Q: What is the target, and which part of it is in play?

A: It is the transcriptional regulator MraZ from an alphaproteobacterium. The site is largely helical, with neighboring strands and loops, and mixes nonpolar and charged side chains.

Q: The target sequence is: MSLFLSTFVNRIDAKGRVSVPGAFRAALADRAAPGVSAGVVLMRSPVHAALEGFAPAMMDEIAARLDQFPLFSPEQDHLAAATFGECVALGFDAQGRIGLPAELAAHAQITDTVAFVGMGRKFQMWNPQRWSGQRDAASKAVKAQGLTLPKVP

The starting minibinder is: MSLFEEAKEILGRPPTPEDVRRLEEIREEMIANGISPRLVAYAFMLLLMGEDDLEELEEAVRRQ

Predicted complex (target, then binder):
Amino acid sequence: MSLFLSTFVNRIDAKGRVSVPGAFRAALADRAAPGVSAGVVLMRSPVHAALEGFAPAMMDEIAARLDQFPLFSPEQDHLAAATFGECVALGFDAQGRIGLPAELAAHAQITDTVAFVGMGRKFQMWNPQRWSGQRDAASKAVKAQGLTLPKVP
Amino acid sequence: MSLFEEAKEILGRPPTPEDVRRLEEIREEMIANGISPRLVAYAFMLLLMGEDDLEELEEAVRRQ
């Protein structure tokens, strides 16, 4: 099963469409059921100005695993439904692009470019400058503690 | 082993009854440490999706 690896930056066109990296489309297709077109599920991150992205089959797997834990009482079912209710299923056009809903773009503060960040079994979509700042803030915290990070080649 | 790391390991396998009890204990401890129940559920979902940067996840949920 292919993983979402590496970081890619692509531009959003005038119609609000953005190409999903070919490696990510391949990983999504690898997770698709036989005879089902590959797609992607996006949701807003409640902890970052970013989007979570994953294969539709991952949602079914997650739901099935969570059903095995009594963490989803009626009160938790309302919370889970609100979380899953934030999910948007999107299909690819012939050029491998998705139409990024304006509300999702606004949440992630995405205007003209998108960083696709691989996270293994999922990926994230970020404003590229905010993603760069997130990494820089972590690096500065390490330096403040007297540790020096290796230079990136 | 942090609570997030232990939760990730439990969530990554078919659960035994002991795993269920332990995950409930972990959830209760996270809540006692100031993480809202909604954010604990979200964190568990991210762990199931393969979140690997557990320090960043912990910091992010505590910041809310």

How do they fit together?

A: The starting binder has no reliable placement. Every structure and binding effect here is computed, not measured. Each variant makes swaps in the incumbent, the best binder so far, and is compared with it.

Q: What's the likely effect of isoleucine in place of Leu23, leucine in place of Arg38 and aspartate in place of Met49, across helices 2 and 3?

A: A loss in binding is predicted. Neither version docks convincingly, so contacts cannot explain it.

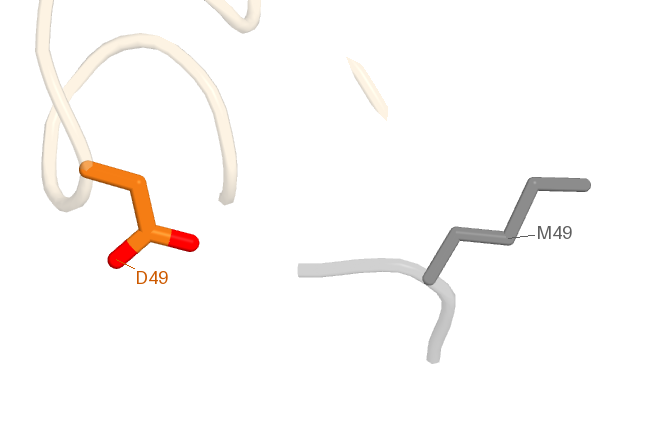
Aspartate in place of Met49, with the old side chain gray and the new orange; target residues, otherwise blue, are too distant to draw. Only one of the repeated predictions is pictured each time, with dashes for its possible hydrogen bonds; a bond that most other predictions lack is treated as absent in the text.

Q: Is the binder predicted to bind better or worse with isoleucine in place of Leu11, in helix 1, and aspartate in place of Leu48, in helix 3?

A: Worse, by prediction, with the placement still uncertain.

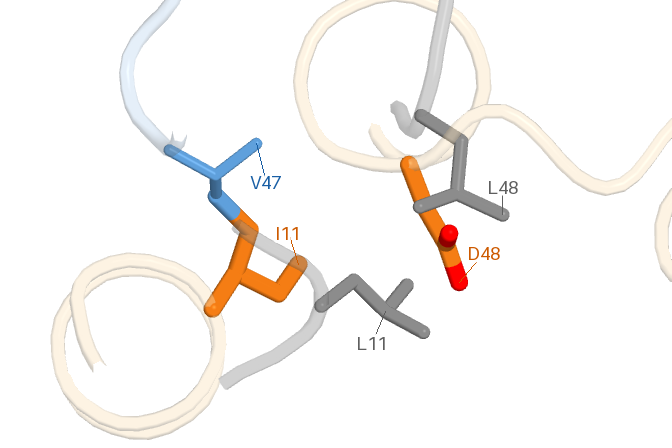
Isoleucine in place of Leu11 and aspartate in place of Leu48, with target Val47.

Q: Is threonine in place of loop residue Pro15, with methionine in place of Arg38, deleterious?

A: Yes, as modelled, though no dependable contacts show why.

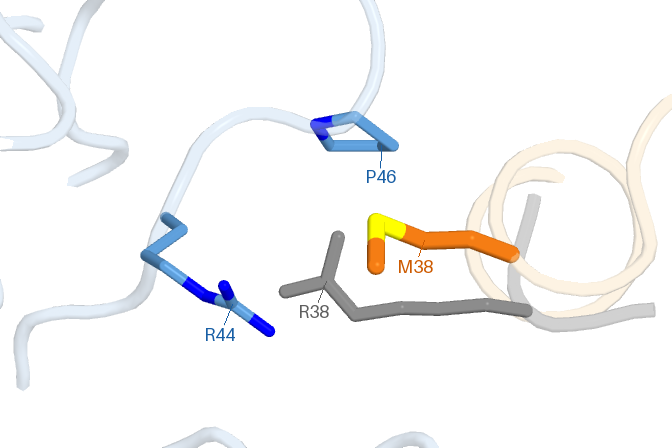
Methionine in place of Arg38, with target Arg44 and Pro46.

Q: Which way does binding move with isoleucine in place of Val20, in helix 2, and tyrosine in place of Met49?

A: Downward, in the prediction. The docking remains unresolved.

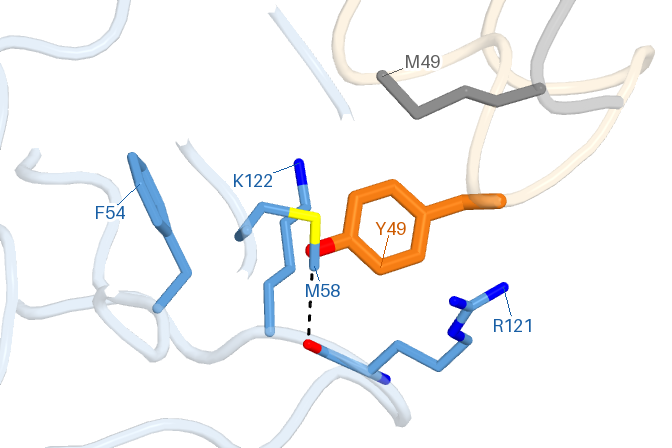
Tyrosine in place of Met49, with target Phe54, Met58, Arg121 and Lys122.

Q: Would you keep or drop alanine in place of Val20 with aspartate in place of the terminal Gln64?

A: Either way; predicted binding hardly shifts, so the incumbent stays. This variant does settle into position, with Ala20 against target Pro70 and Asp64 making no lasting contact.

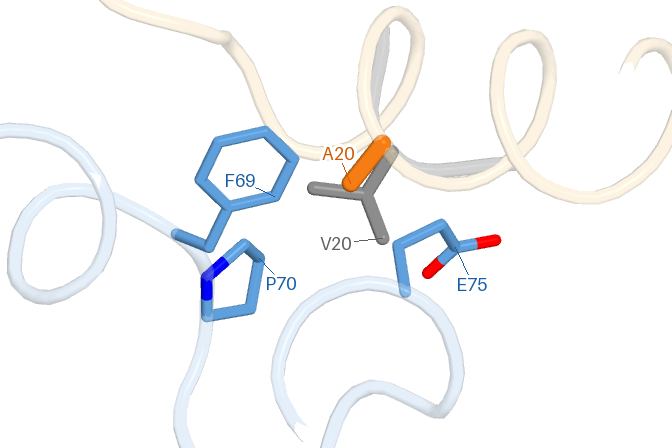
Alanine in place of Val20, with target Phe69, Pro70 and Glu75.

Q: What's the likely effect of aspartate in place of Leu11 and tyrosine in place of loop residue Gly50?

A: Binding is predicted to weaken, with no trustworthy structure to interpret.

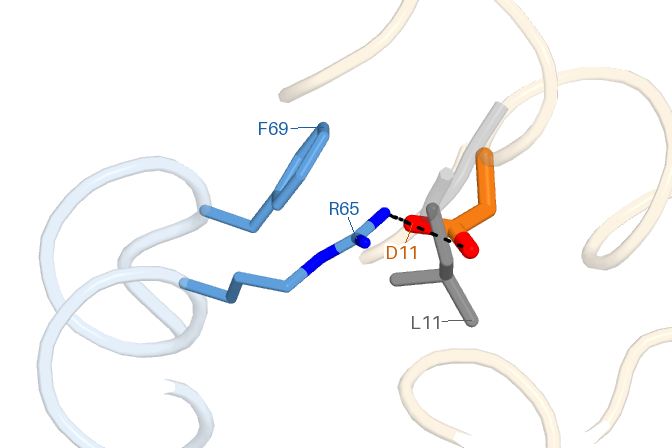
Aspartate in place of Leu11, with target Arg65 and Phe69.

Q: Is modelled binding better or worse with phenylalanine in place of both Leu11 and loop residue Glu51?

A: Neither; it is expected to be similar, and the placement stays unclear.

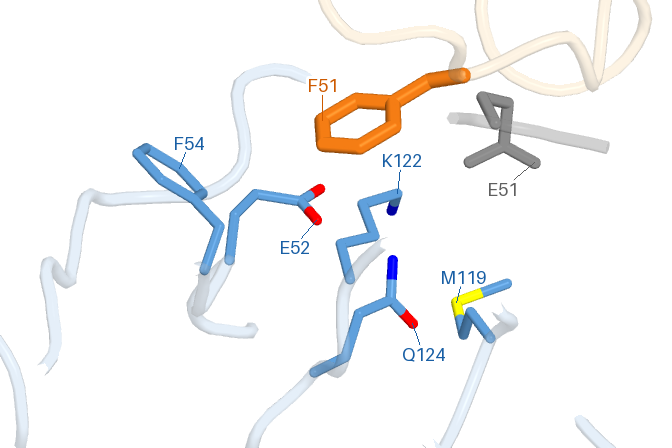
Phenylalanine in place of Glu51, with target Glu52, Phe54 and Lys122.

Q: Is tyrosine in place of Met45, with glutamine in place of Leu48, deleterious?

A: Yes, this helix 3 pair is predicted to hurt. Neither residue can be reliably located on the target.

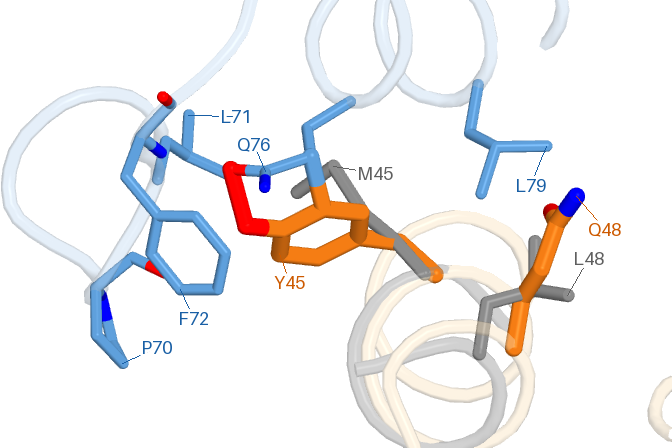
Tyrosine in place of Met45 and glutamine in place of Leu48, with target Pro70, Phe72 and Leu79.

Q: Which way does binding go with tyrosine in place of both Leu11 and loop residue Arg13, plus lysine in place of Pro15?

A: Computed binding goes down, again without a clear structural cause.

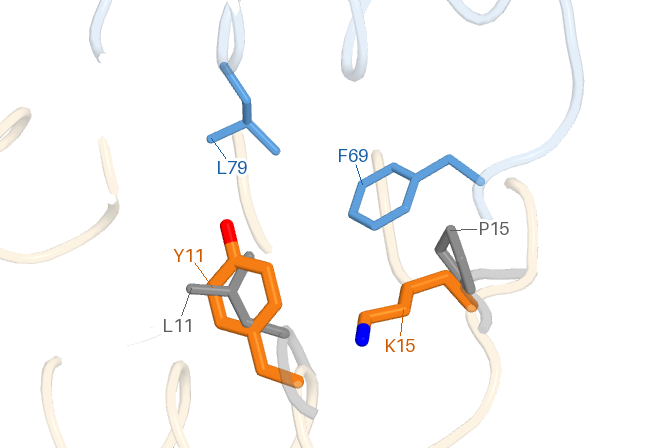
Lysine in place of Pro15 and tyrosine in place of Leu11, with target Phe69 and Leu79.

Q: Would you keep isoleucine in place of Met49 with valine in place of Glu51?

A: It makes little predicted difference and leaves the docking uncertain. The starting design remains the incumbent.

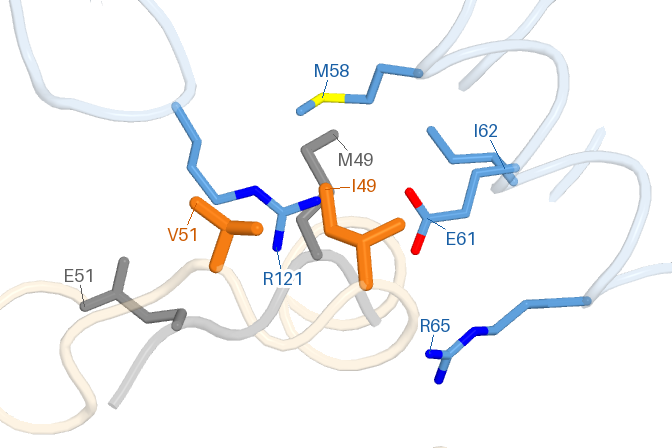
Isoleucine in place of Met49 and valine in place of Glu51, with target Met58, Ile62 and Arg121.

Q: What's the likely effect of glycine in place of Ala41 and valine in place of Met49, both in helix 3?

A: A large gain in binding is predicted, and this becomes the incumbent. The binder now has a defined position: Val49 rests against target Met58, Glu61 and Ile62, while Gly41 grazes target Leu79 and Ala82. Compact valine may suit that mostly nonpolar patch, and losing alanine's methyl may let the helix approach more closely. Neither swap appears alone, so the credit cannot be assigned.

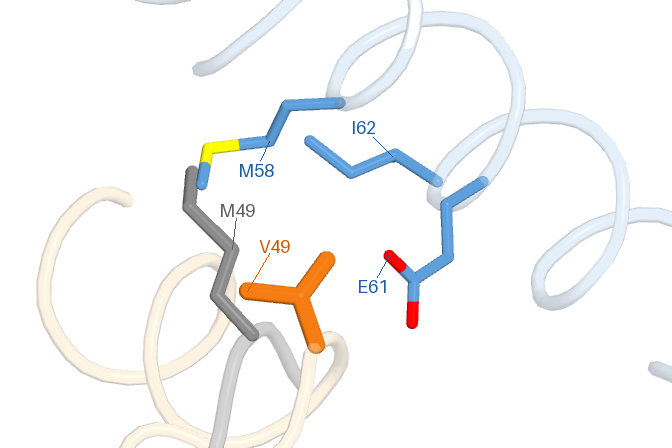
Valine in place of Met49, with target Met58, Glu61 and Ile62.

Q: Is the binder expected to bind better or worse with glutamine in place of Gly12, tyrosine in place of Pro15 and isoleucine in place of Leu23?

A: Gly12, in helix 1, brushes target Arg65; Pro15 lies against target Gln68 and Phe69; Leu23 meets target Phe69 and Glu75. The variant is predicted to bind worse. Gln12 and Tyr15 keep the same partners, but Ile23 loses contact. Binder Pro14, Pro17 and Val20 also leave target Gln68, Pro70 and Ser73, respectively. Those losses may outweigh Val20's new contact with target Phe69 and a hydrogen bond from binder Glu24 to target His78.

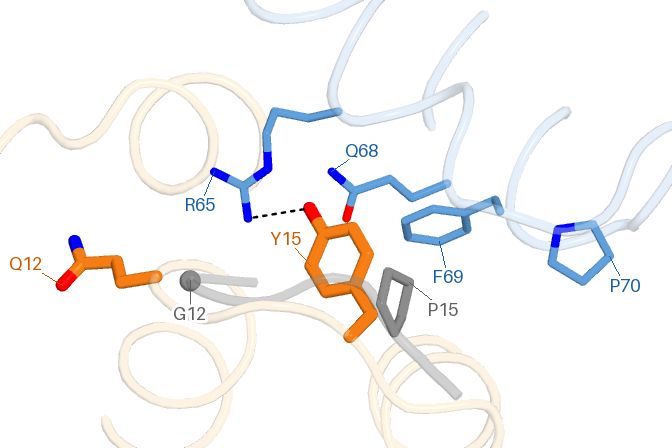
Tyrosine in place of Pro15 and glutamine in place of Gly12, with target Arg65, Gln68, Phe69 and Pro70.

Q: Is phenylalanine in place of Thr16, with glutamate in place of Gly50, deleterious?

A: Both sit in loops, where Thr16 skims target Pro70 and Gly50 has no regular partner. Yes, modelled binding suffers. Phe16 makes no stable contact, and Glu50 only just reaches target Arg121. Binder Leu48 loses its packing against target Ile62, which may contribute.

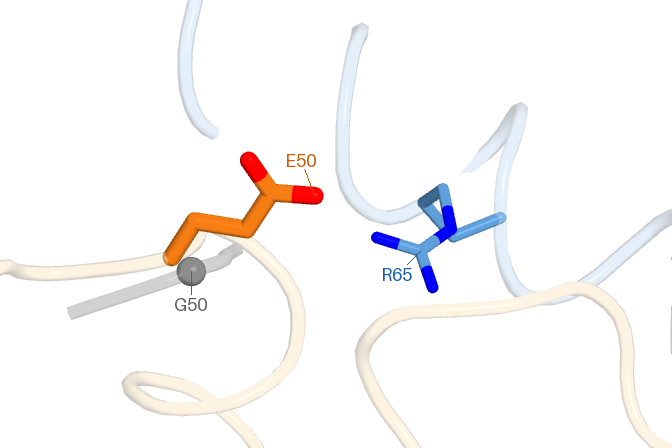
Glutamate in place of Gly50, with target Arg65.

Q: Which way does binding move with arginine in place of Gly12, glutamine in place of Arg38 and alanine in place of Val61?

A: Gly12 lightly touches target Arg65, and Val61, in helix 4, has no consistent contact. Arg38 lies against target Arg44, Pro46 and Glu86. It forms a salt bridge with that glutamate and a hydrogen bond to that arginine's backbone, but also sits near its positive charge.

Predicted binding moves upward, making this the incumbent. Gln38 grazes target Pro46 and Ala82, while Arg12 and Ala61 hold no contact. The binder shifts: its Tyr42 meets target Val47, its Met45 meets target Met59, and its Glu56 hydrogen-bonds to target His48. Its Pro14, Pro17 and Val20 lose packing. Relief of charge repulsion might outweigh the lost salt bridge, though three swaps and a shift leave the cause open.

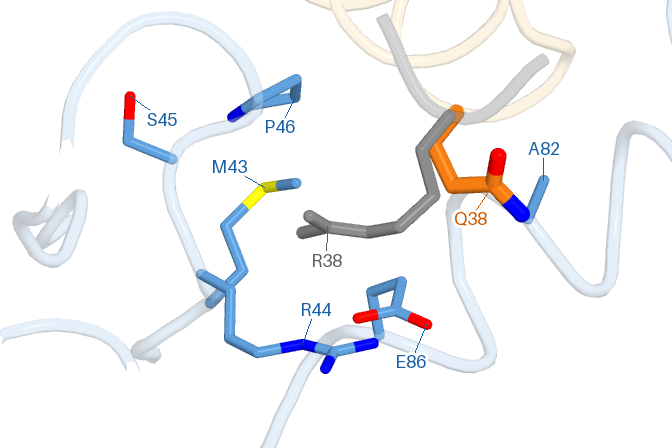
Glutamine in place of Arg38, with target Arg44, Pro46, Ala82 and Glu86.

Q: Would you keep or drop tryptophan in place of Pro37 with phenylalanine in place of Leu47?

A: Both are in helix 3, where Pro37 brushes target Leu79 and Ala82 and Leu47 has no steady partner. Keep it; predicted binding improves greatly, and it becomes the incumbent. Trp37 lies against target Ala81 and Ala82, whose small side chains plausibly leave room for a broad ring. Phe47 still lacks a target partner but could act within the binder.

Binder Arg13 gains a backbone hydrogen bond to target Arg65, and binder Pro14 and Pro17 regain target Gln68 and Pro70. Meanwhile, binder Pro15, Leu23 and Met45 part from target Gln68, Phe69 and Met59, respectively.

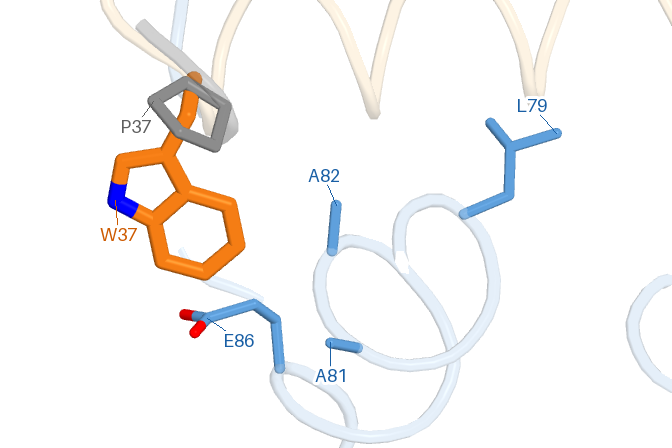
Tryptophan in place of Pro37, with target Leu79, Ala81, Ala82 and Glu86.

Q: What's the likely effect of leucine in place of Ile31, in helix 2, and glycine in place of loop residue Asp52?

A: Neither old residue engages the target consistently. No real change is expected, so the incumbent stays. The replacements make no firm contact either, which may explain it.

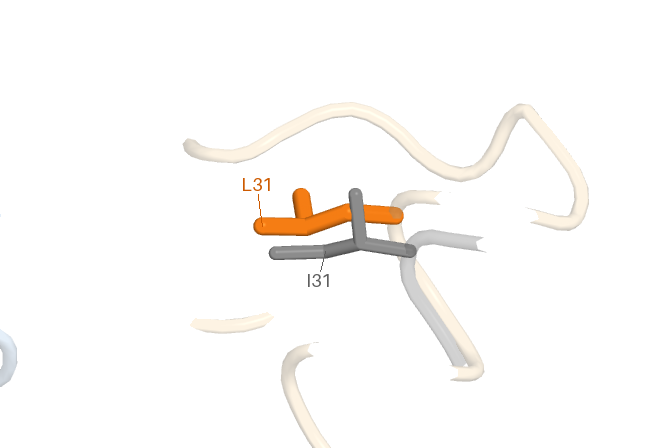
Leucine in place of Ile31, with no target residue near enough to draw.

Q: Which design is best overall?

A: The one carrying Arg12, Trp37, Gln38, Gly41, Phe47, Val49 and Ala61. It is predicted to bind far better than the start, with a confidently modelled interface.

Its sequence is: MSLFEEAKEILRRPPTPEDVRRLEEIREEMIANGISWQLVGYAFMLFLVGEDDLEELEEAARRQ

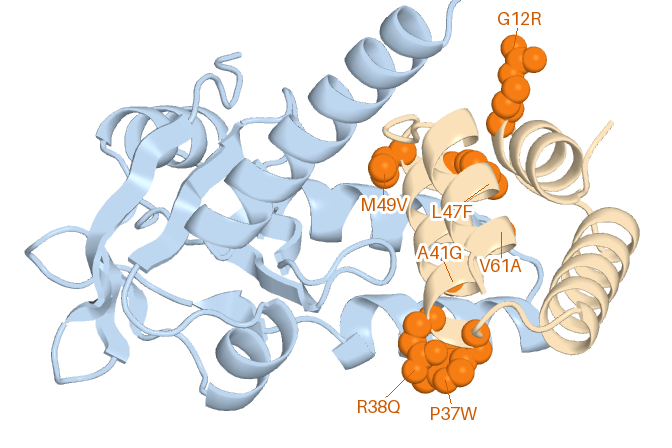
The final complex, with the target pale blue, the binder pale orange and side chains that differ from the start as orange spheres.

Q: What does this target want from a binder?

A: The predictions favor a largely nonpolar face on helix 3. Binder Phe44, Met45, Leu48 and a compact Val49 cover target Met43, Phe54, Met58, Ile62, Leu66 and Leu79. Beside them, the favored binder has a minimal residue at 41, a broad aromatic at 37 and a neutral residue at 38, though each arrives with other swaps.

Around that core, binder Leu11, Pro14, Pro15 and Pro17 cover target Gln68 through Pro70. Binder Arg27 and Glu51 form salt bridges with target Glu75 and Arg121, respectively. Binder Tyr42 hydrogen-bonds to target Glu52 and Lys122, and binder Glu56 to target His48.

With the same caution about grouped swaps, the predictions discourage aspartate at binder positions 11, 48 or 49, glutamine at 48, tyrosine at 45 or 49, isoleucine at 23, and possibly positive charge beside target Arg44.